The target was the energy transducer TonB from Sphingosinithalassobacter.

Target sequence: MLIASLLILATQDAAAAATPIDQAKWITAAQYPQGARDAGEEGTVGYVLLVDAEGKVTNCAISRPTRSWRLDTATCRILRERARFTPARDAQGRAVPGRFEGAFTWQLAR

Starting antibody Fv, numbered sequentially along each chain: VH: EVQLVESGGGVVQPGRSLRLSCAASGFTKKKWFNHWVRQAPGRGLEWVAVIRSSDSDRHYVDSVKGRFTISRDNSKNTLYLQMNSLRAEDTAVYFCASETMDYAYAISYWGQGTLVTVSS VL: DIQMTQSPSSLSASVGDRVTITCRASQSIFQFQNWYQQKPGKAPNLLIFAVALHQSGVPSRFSGSGSGTEFTLTISSLQPEDFAAYYCLQNDEYPSTFGQGTRLEIK

A model of the two together, with the target as the first chain:
């Protein structure tokens, strides 16, 4: 009974989720879209990324828009280019596609 | 169950005005943005206008700027398209559409359309 | 404004064929490229959004791909119910713009 319980716990380790690498460095102030900067546009954007088995972003969707379509489109453009992940893994430890939900706050320097 | 129902289409002479309405129901999640899209008989789809989160945040295709106004009444859950100075080339089926899903910028729900015919 | 150019404008294919429809943008489109199906006399139906994400209930035989200026819709095994017009849309920049459409006819 104890051996079966320990094997169940060991085999119940779920697939590991895709984990961001250096998330704080993905979007920088230099990437503020000029049209949005000129219009004084700010906001928090929510997004969803699809991540391949190599840890690269394959898709980006906006789950919470800002008032600025320029900020929303820039978010996905930048994340597709720069976001990197430790890939998701299945129960056998093999890298598999995964999904990541996140947010970013676009704020102008004062 | 999400429904969008357009009304207000009809036959009008060039230079006249018409207002389209779109009644929305069945949305249990947030609505993001609302659009008008038109299709001339036998032709392709043409995007016409959007109203975003702020009622003042509106965009139009160039061919209708200054003539068409998109608006909405949130208390009635209704979208409008005011069409002034109508021209023959405005003849189309007009669809209202909505980005009311888990993701913005996906124009997901569509009405069945209302026909506007502009002719002498 | 971003112009979207679809090809082909019409296509005939048999049940079971693999079909590819291409949409080319006049400027780079980053994320908000969608595909729509429209059957005669009906409103458009969203198939694919954000280049490659499926709308709920869309069969897995439909797939989208692309980046930059070139985007594709692929039907991996054509079914009789896939007879329709297909439109790409960019919703990255206003005014949003549709491609001219592709009429898919089943042999």
């Amino acid at each position: 009974m104890l051996i079966a319980s320990l094997l169940i716990l060991a085999t119940q380790d779920a697939a590991a989720a895709a984990t961001p690498i250096d998330q704080a460095k993905w979007i920088t102030a230099a990437q503020y879209p000029q049209g949005a900067r000129d219009a004084g546009e700010e906001g928090t954007v929510g997004y969803v990324l699809l991540v391949d088995a190599e840890g690269k972003v394959t898709n980006c969707a906006i789950s919470r828009p800002t008032r600025s379509w320029r900020l929303d489109t820039a978010t996905c453009r930048i994340l597709r280019e720069r976001a990197r992940f430790t890939p998701a893994r299945d129960a056998q430890g093999r890298a598999v596609p995964g999904r990541f939900e996140g947010a970013f706050t676009w704020q102008l320097a004062r | 169950e999400v429904q969008l129902v357009e009304s207000g289409g009809g036959v009008v002479q060039p230079g006249r005005s018409l207002r389209l309405s779109c009644a929305a129901s069945g949305f249990t999640k947030k609505k993001w943005f609302n659009h008008w899209v038109r299709q001339a008989p036998g032709r392709g789809l043409e995007w016409v206008a959007v109203i975003r989160s702020s009622d003042s945040d509106r965009h139009y295709v160039d061919s209708v700027k200054g003539r068409f106004t998109i608006s909405r009444d949130n208390s009635k859950n209704t979208l409008y398209l005011q069409m002034n100075s109508l021209r023959a080339e405005d003849t189309a089926v007009y669809f209202c559409a909505s980005e009311t899903m888990d993701y913005a910028y996906a124009i997901s729900y569509w009405g069945q359309g209302t026909l506007v015919t502009v002719s002498s | 404004d971003i112009q979207m150019t679809q090809s082909p404008s019409s296509l005939s294919a048999s049940v079971g064929d693999r079909v590819t429809i291409t949409c080319r943008a006049s400027q780079s489109i980053f994320q908000f490229q969608n595909w729509y199906q429209q059957k005669p006399g009906k409103a458009p139906n969203l198939l694919i959004f954000a280049v490659a994400l499926h709308q709920s209930g869309v069969p897995s035989r439909f797939s989208g791909s692309g980046s930059g200026t070139e985007f594709t819709l692929t039907i991996s095994s054509l079914q009789p119910e896939d007879f329709a017009a297909y439109y790409c849309l960019q919703n990255d920049e206003y005014p949003s713009t549709f491609g001219q459409g592709t009429r898919l006819e089943i042999k």

Every structure and outcome here reflects a computed prediction of the interface, not a measurement at the bench.

## Mutant 1

VH Y103N, with VL A52N and H54L, ranked far worse than the starting design, which remained the reference. In CDR-H3, VH Tyr103 had rested on target Val48, Ala61 and Ser63 and hydrogen-bonded to target Arg99, whereas the two CDR-L2 residues had made little or no contact. The mutant could not be placed reliably. Losing the aromatic ring seemed the likeliest cause, though that swap was not isolated.

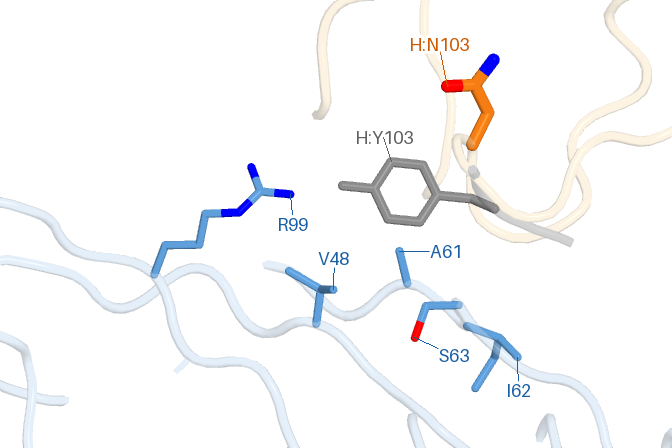
VH Y103N overlaid on the reference pose, with the old side chain gray, the new one orange, and target residues including Val48, Ala61 and Arg99 blue. The close-ups each come from a single predicted structure, whose polar contacts are dashed; the text follows the consensus of the predictions, so the two can differ.

## Mutant 2

VH S54D plus VL N91Y came out far ahead in the prediction and became the reference. Neither original residue had touched the target consistently. Now VH Asp54 in CDR-H2 grazed target Arg67, and VL Tyr91 in CDR-L3 grazed target Thr73.

CDR-L1 contacts also changed: VL Phe30 gained packing against target Cys76 and Arg80, VL Gln31 traded packing on Cys76 for a hydrogen bond to the target Thr58 backbone, and VL Phe32 left target Ile62. Charge complementarity and this rearrangement may have helped, but the swapped residues' faint contacts hardly explained so large a gain.

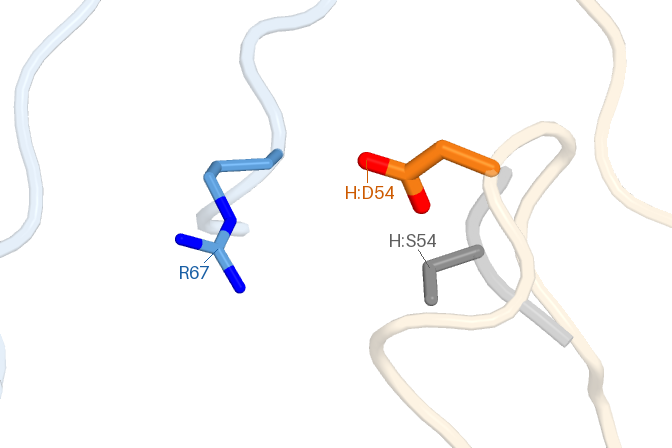
VH S54D beside target Arg67.

## Mutant 3

VH Y103N and Y105L, both in CDR-H3, were strongly disfavored by the calculation and were dropped. VH Tyr103 had covered target Val48 and Ala61, while VH Tyr105 had lain against target Ile62, Trp69 and Asp72, hydrogen-bonding to the last. No dependable pose emerged, plausibly because both rings were gone and a leucine side chain cannot form that bond.

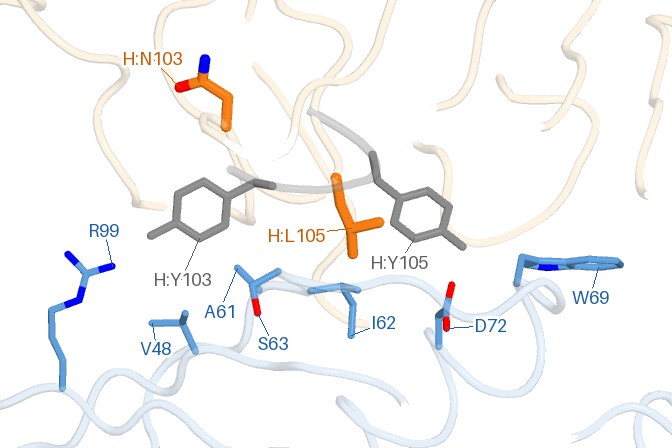
VH Y103N and Y105L overlaid on the reference pose, near target Val48, Ala61, Ile62, Trp69 and Asp72.

## Mutant 4

Pairing VH A104G with VL F32M was predicted to be highly deleterious, so the reference stood. VH Ala104 in CDR-H3 had formed a backbone-to-backbone hydrogen bond with target Ile62 and nestled against target Pro65. VL Phe32 in CDR-L1 had covered the target's helical Thr73, Cys76 and Arg77. Glycine may have loosened the loop, and methionine lacks a flat ring, but the mutant's placement was too uncertain to check either idea.

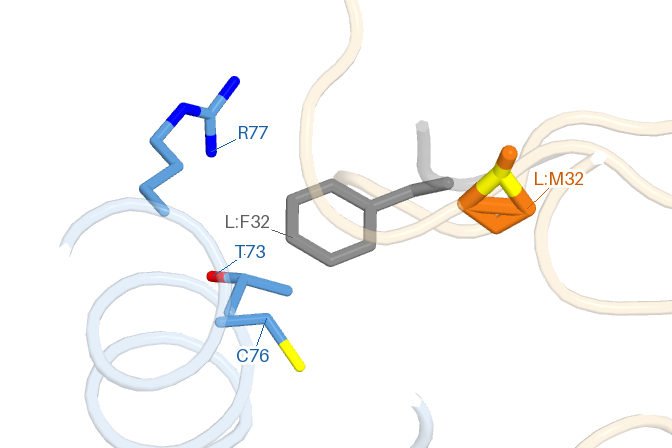
VL F32M overlaid on the reference pose, with target Thr73, Cys76 and Arg77.

## Mutant 5

VH F33H and Y105L, together with VL D92Y, ranked far worse and were discarded. VH Phe33 in CDR-H1 had leaned on target Pro65. VL Asp92 in CDR-L3 had formed a salt bridge with target Arg77, which neutral tyrosine cannot do. The ring and hydroxyl of VH Tyr105 were also removed, and without a trustworthy pose no single swap could be blamed.

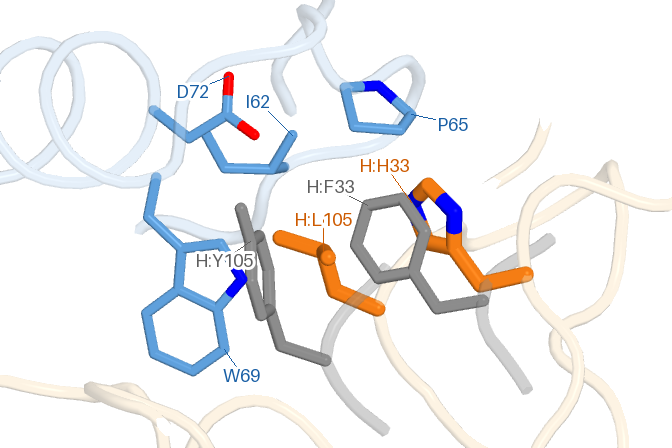
VH F33H and Y105L with target Ile62, Pro65, Trp69 and Asp72.

## Mutant 6

VH R52Y and D57T, together with VL E93D, were computed to be favorable, and this mutant became the reference. In CDR-H2, VH Arg52 had hydrogen-bonded to the target Thr66 backbone and paired with target Asp72; the tyrosine instead lay against target Arg67. VH position 57 only brushed Arg67, before and after.

In CDR-L3, the shorter VL Asp93 turned a glancing contact with target Trp69 into a hydrogen bond, while VL Asp92 lost its backbone bond to that residue. VH Trp32 also gained packing on target Arg64. The new contacts apparently outweighed the old, though the credit belonged to the swaps as a group.

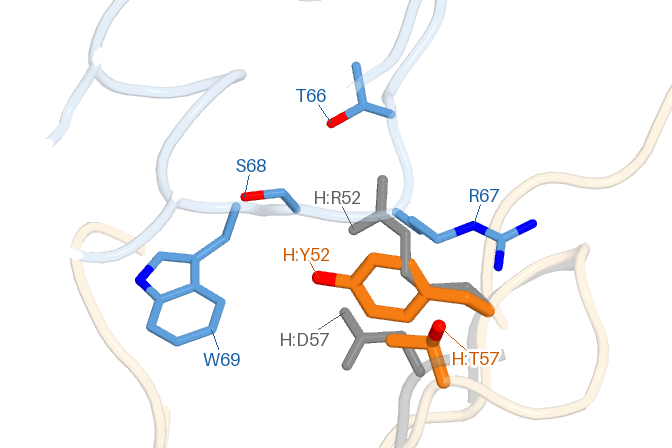
VH R52Y and D57T near target Thr66, Arg67 and Trp69, with the old binder overlaid on the new pose.

## Mutant 7

The CDR-H3 swaps VH D102Q and Y105N came out behind in the prediction and were not kept. VH position 102 still only skimmed target Ile62 and Ser63. VH Asn105 touched target Trp69 but lacked the tyrosine's packing on target Ile62 and hydrogen bond to Asp72. The pose shifted, and VL Gln31 exchanged its bond to target Thr58 for bonds to the target's Cys60 backbone and Arg80. Asparagine was probably too short to fill the tyrosine's place.

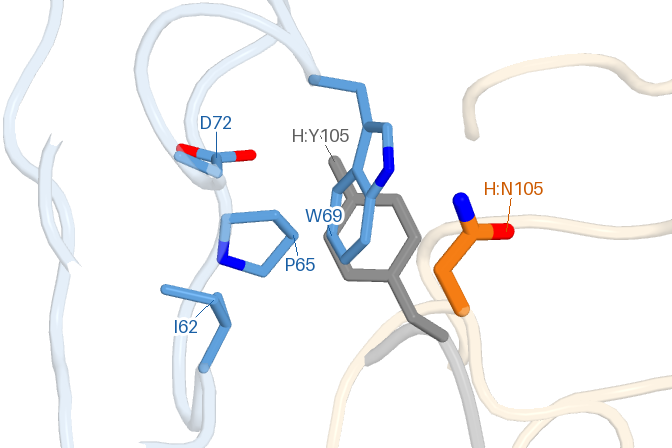
VH Y105N with target Ile62, Pro65, Trp69 and Asp72.

## Mutant 8

VH Y103N and Y105L, repeated on the updated reference, again ranked far worse and were dropped. The two tyrosines had spanned target Val48, Ala61, Ile62 and Asp72, and without them the prediction settled on no clear arrangement. The changes retained in CDR-H2 and CDR-L3 evidently could not compensate.

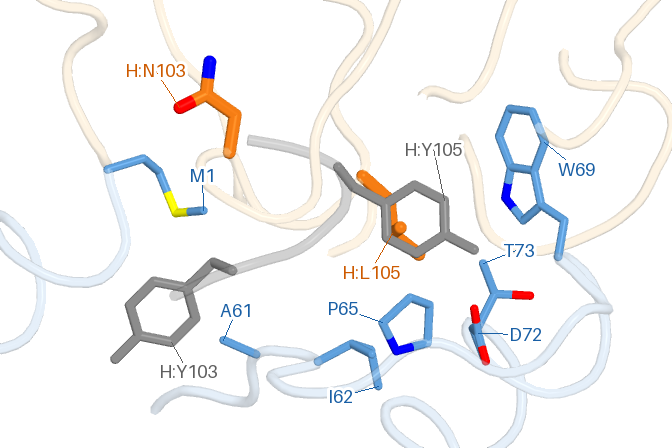
VH Y103N and Y105L with target Ala61, Ile62, Trp69 and Asp72.

## Mutant 9

Combining VH Y103N and Y105L with VL S96L was computed to be very unfavorable, leaving the reference unchanged. VL Ser96 in CDR-L3 had made no lasting target contact, and leucine there did not restore a credible pose. Removal of the two CDR-H3 rings remained the simplest explanation.

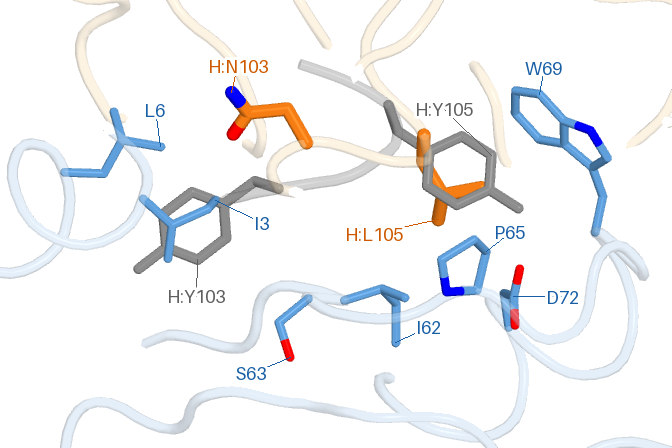
VH Y103N and Y105L with target Ile62, Ser63, Pro65, Trp69 and Asp72.

## Mutant 10

The calculation strongly disfavored VH Y103N with VL D92E, and neither was retained. VL Glu92 preserved the salt bridge to target Arg77. VH Asn103, however, left target Val48 and Ala61 for target Leu2. VH Trp32 also lost target Arg64 and Pro65, and VL Phe30 lost target Cys76. Since the charge pair survived, the missing tyrosine was the stronger suspect.

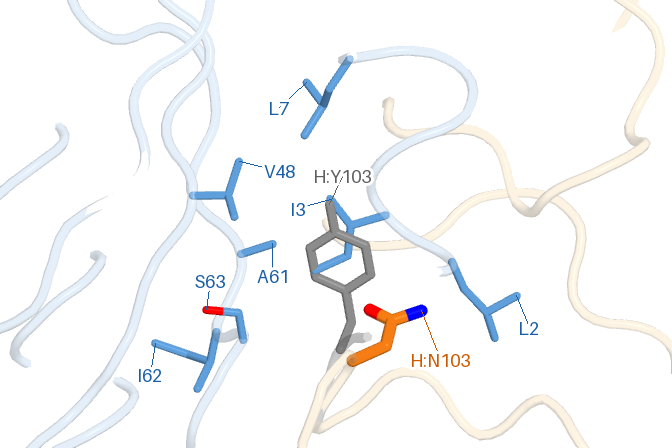
VH Y103N with target Leu2, Val48, Ala61 and Ile62.

## Mutant 11

VH D54I, with VL L53R and Y94M, fell far behind in the prediction and was set aside. VH Asp54 had formed a salt bridge with target Arg67, VL Leu53 in CDR-L2 had sat against target Leu50 and Asn59, and VL Tyr94 in CDR-L3 had met target Trp69. The mutant's position was unresolved. Removing a charge pair, putting a charge beside a leucine or giving up aromatic packing could each have hurt.

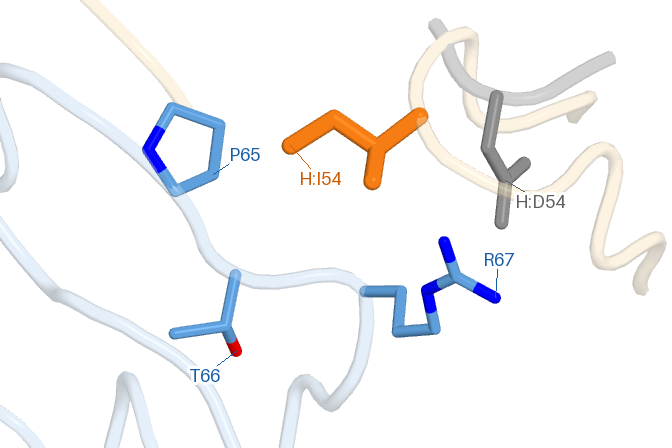
VH D54I overlaid on the reference pose, with target Pro65, Thr66 and Arg67.

## Mutant 12

VH Y52K plus VL F49M ranked worse, and the reference held. VH Lys52 kept contact with target Arg67 and added target Pro65, while the VL framework swap removed a marginal contact with target Ala61. A positive charge may sit poorly beside Arg67, which would also fit the earlier gain when VH Arg52 was replaced. Neither comparison isolated that position.

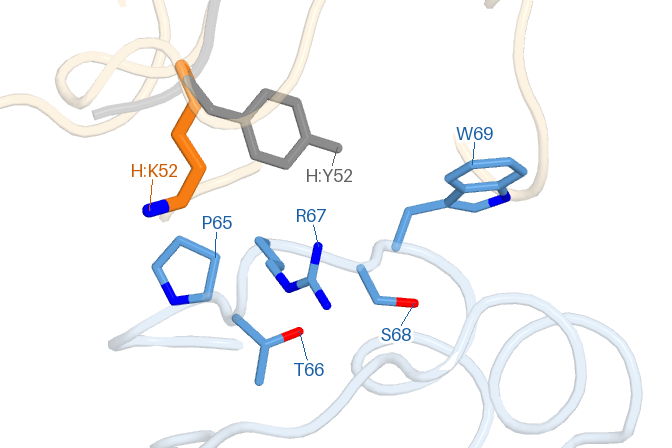
VH Y52K with target Pro65, Arg67 and Trp69.

## Mutant 13

VH A104M and Y105H were predicted to be strongly deleterious and were not carried forward. VH Met104 retained the backbone bond to target Ile62, and VH His105 still touched Ile62 and hydrogen-bonded to target Asp72, so local contacts explained little. Elsewhere, VH His59 lost target Trp69, VL Phe30 lost target Cys76, and VL Leu53 lost target Leu50. Altered side-chain sizes in CDR-H3 may have disturbed the surrounding fit.

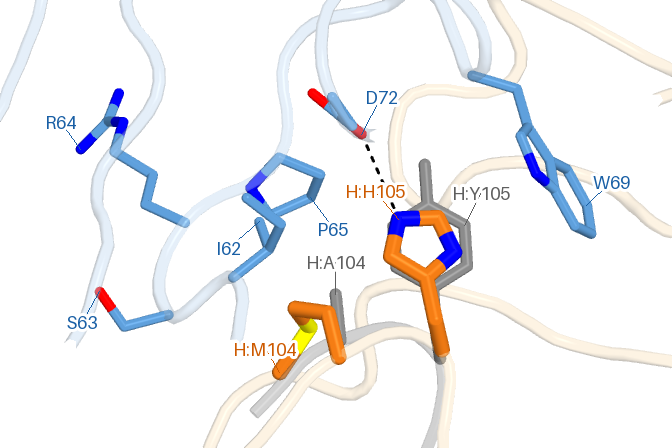
VH A104M and Y105H with target Ile62, Pro65, Trp69 and Asp72.

## Mutant 14

VH D54S with VH Y103E ranked far worse and was discarded. Serine could not replace the salt bridge to target Arg67, and glutamate brought a charge where tyrosine had covered the target's nonpolar Val48 and Ala61. Both were plausible costs, although no reliable pose was available to inspect.

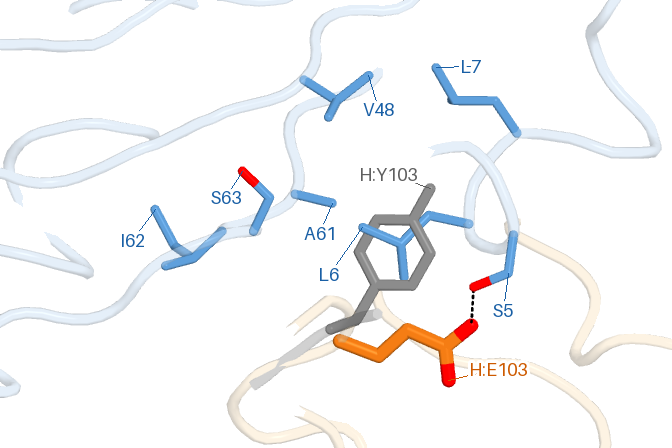
VH Y103E with target Val48, Ala61, Ile62 and Ser63.

## Mutant 15

VL Q31E and Y94D were computed to be highly unfavorable and were dropped. In CDR-L1, VL Glu31 exchanged the hydrogen bond to the target Thr58 backbone for a salt bridge with target Arg80. VL Asp94 still touched target Trp69, but VL Asp93 lost its hydrogen bond there. A small acid may have been a poor substitute for a ring against tryptophan, especially next to two other aspartates.

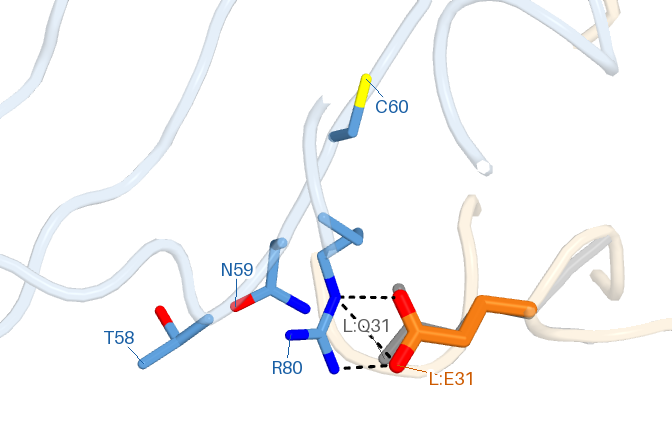
VL Q31E with target Thr58, Asn59, Cys60 and Arg80.

## The final design

Mutant 6 was the best overall and ranked far better than the start, with a confidently predicted interface. It carried VH R52Y, S54D and D57T, and VL N91Y and E93D.

Final sequence: VH: EVQLVESGGGVVQPGRSLRLSCAASGFTKKKWFNHWVRQAPGRGLEWVAVIYSDDSTRHYVDSVKGRFTISRDNSKNTLYLQMNSLRAEDTAVYFCASETMDYAYAISYWGQGTLVTVSS VL: DIQMTQSPSSLSASVGDRVTITCRASQSIFQFQNWYQQKPGKAPNLLIFAVALHQSGVPSRFSGSGSGTEFTLTISSLQPEDFAAYYCLQYDDYPSTFGQGTRLEIK

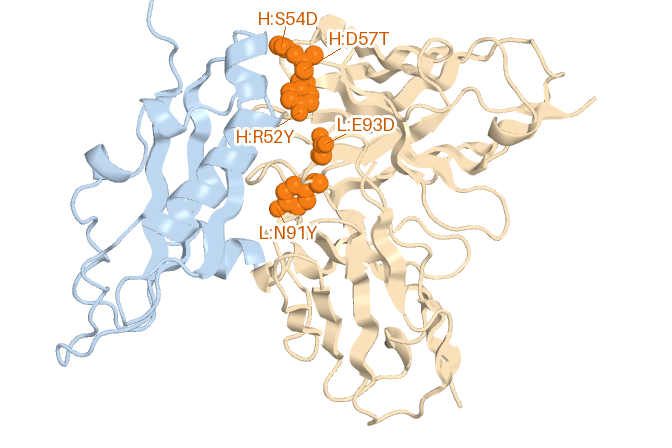
The final complex, with the target pale blue, the binder pale orange and side chains that differ from the start as orange spheres.

## What the predictions favored

The predictions favored a CDR-H3 with two tyrosines flanking a small residue: VH Tyr103 over target Val48 and Ala61, VH Ala104 paired with the target Ile62 backbone, and VH Tyr105 bonded to target Asp72. Further rings surrounded it. VH Trp32, Phe33 and Tyr52 covered the target's Arg64, Pro65 and Arg67, VL Phe30 and Phe32 lay on the target helix around Cys76, and VH His59 and VL Tyr94 met target Trp69. VL Leu53 added nonpolar contact with target Leu50.

Acids were favored at particular sites, with VH Asp54 facing target Arg67, VL Asp92 facing target Arg77 and VL Asp93 bonded to target Trp69. Neutral VL Gln31 served the target Thr58 backbone.

Because swaps always came in groups, these preferences remained inferences. The predictions argued against replacing the CDR-H3 tyrosines at 103 and 105, resizing the alanine between them, placing a positive charge beside target Arg67, or trading aromatic and nonpolar packing for charged side chains.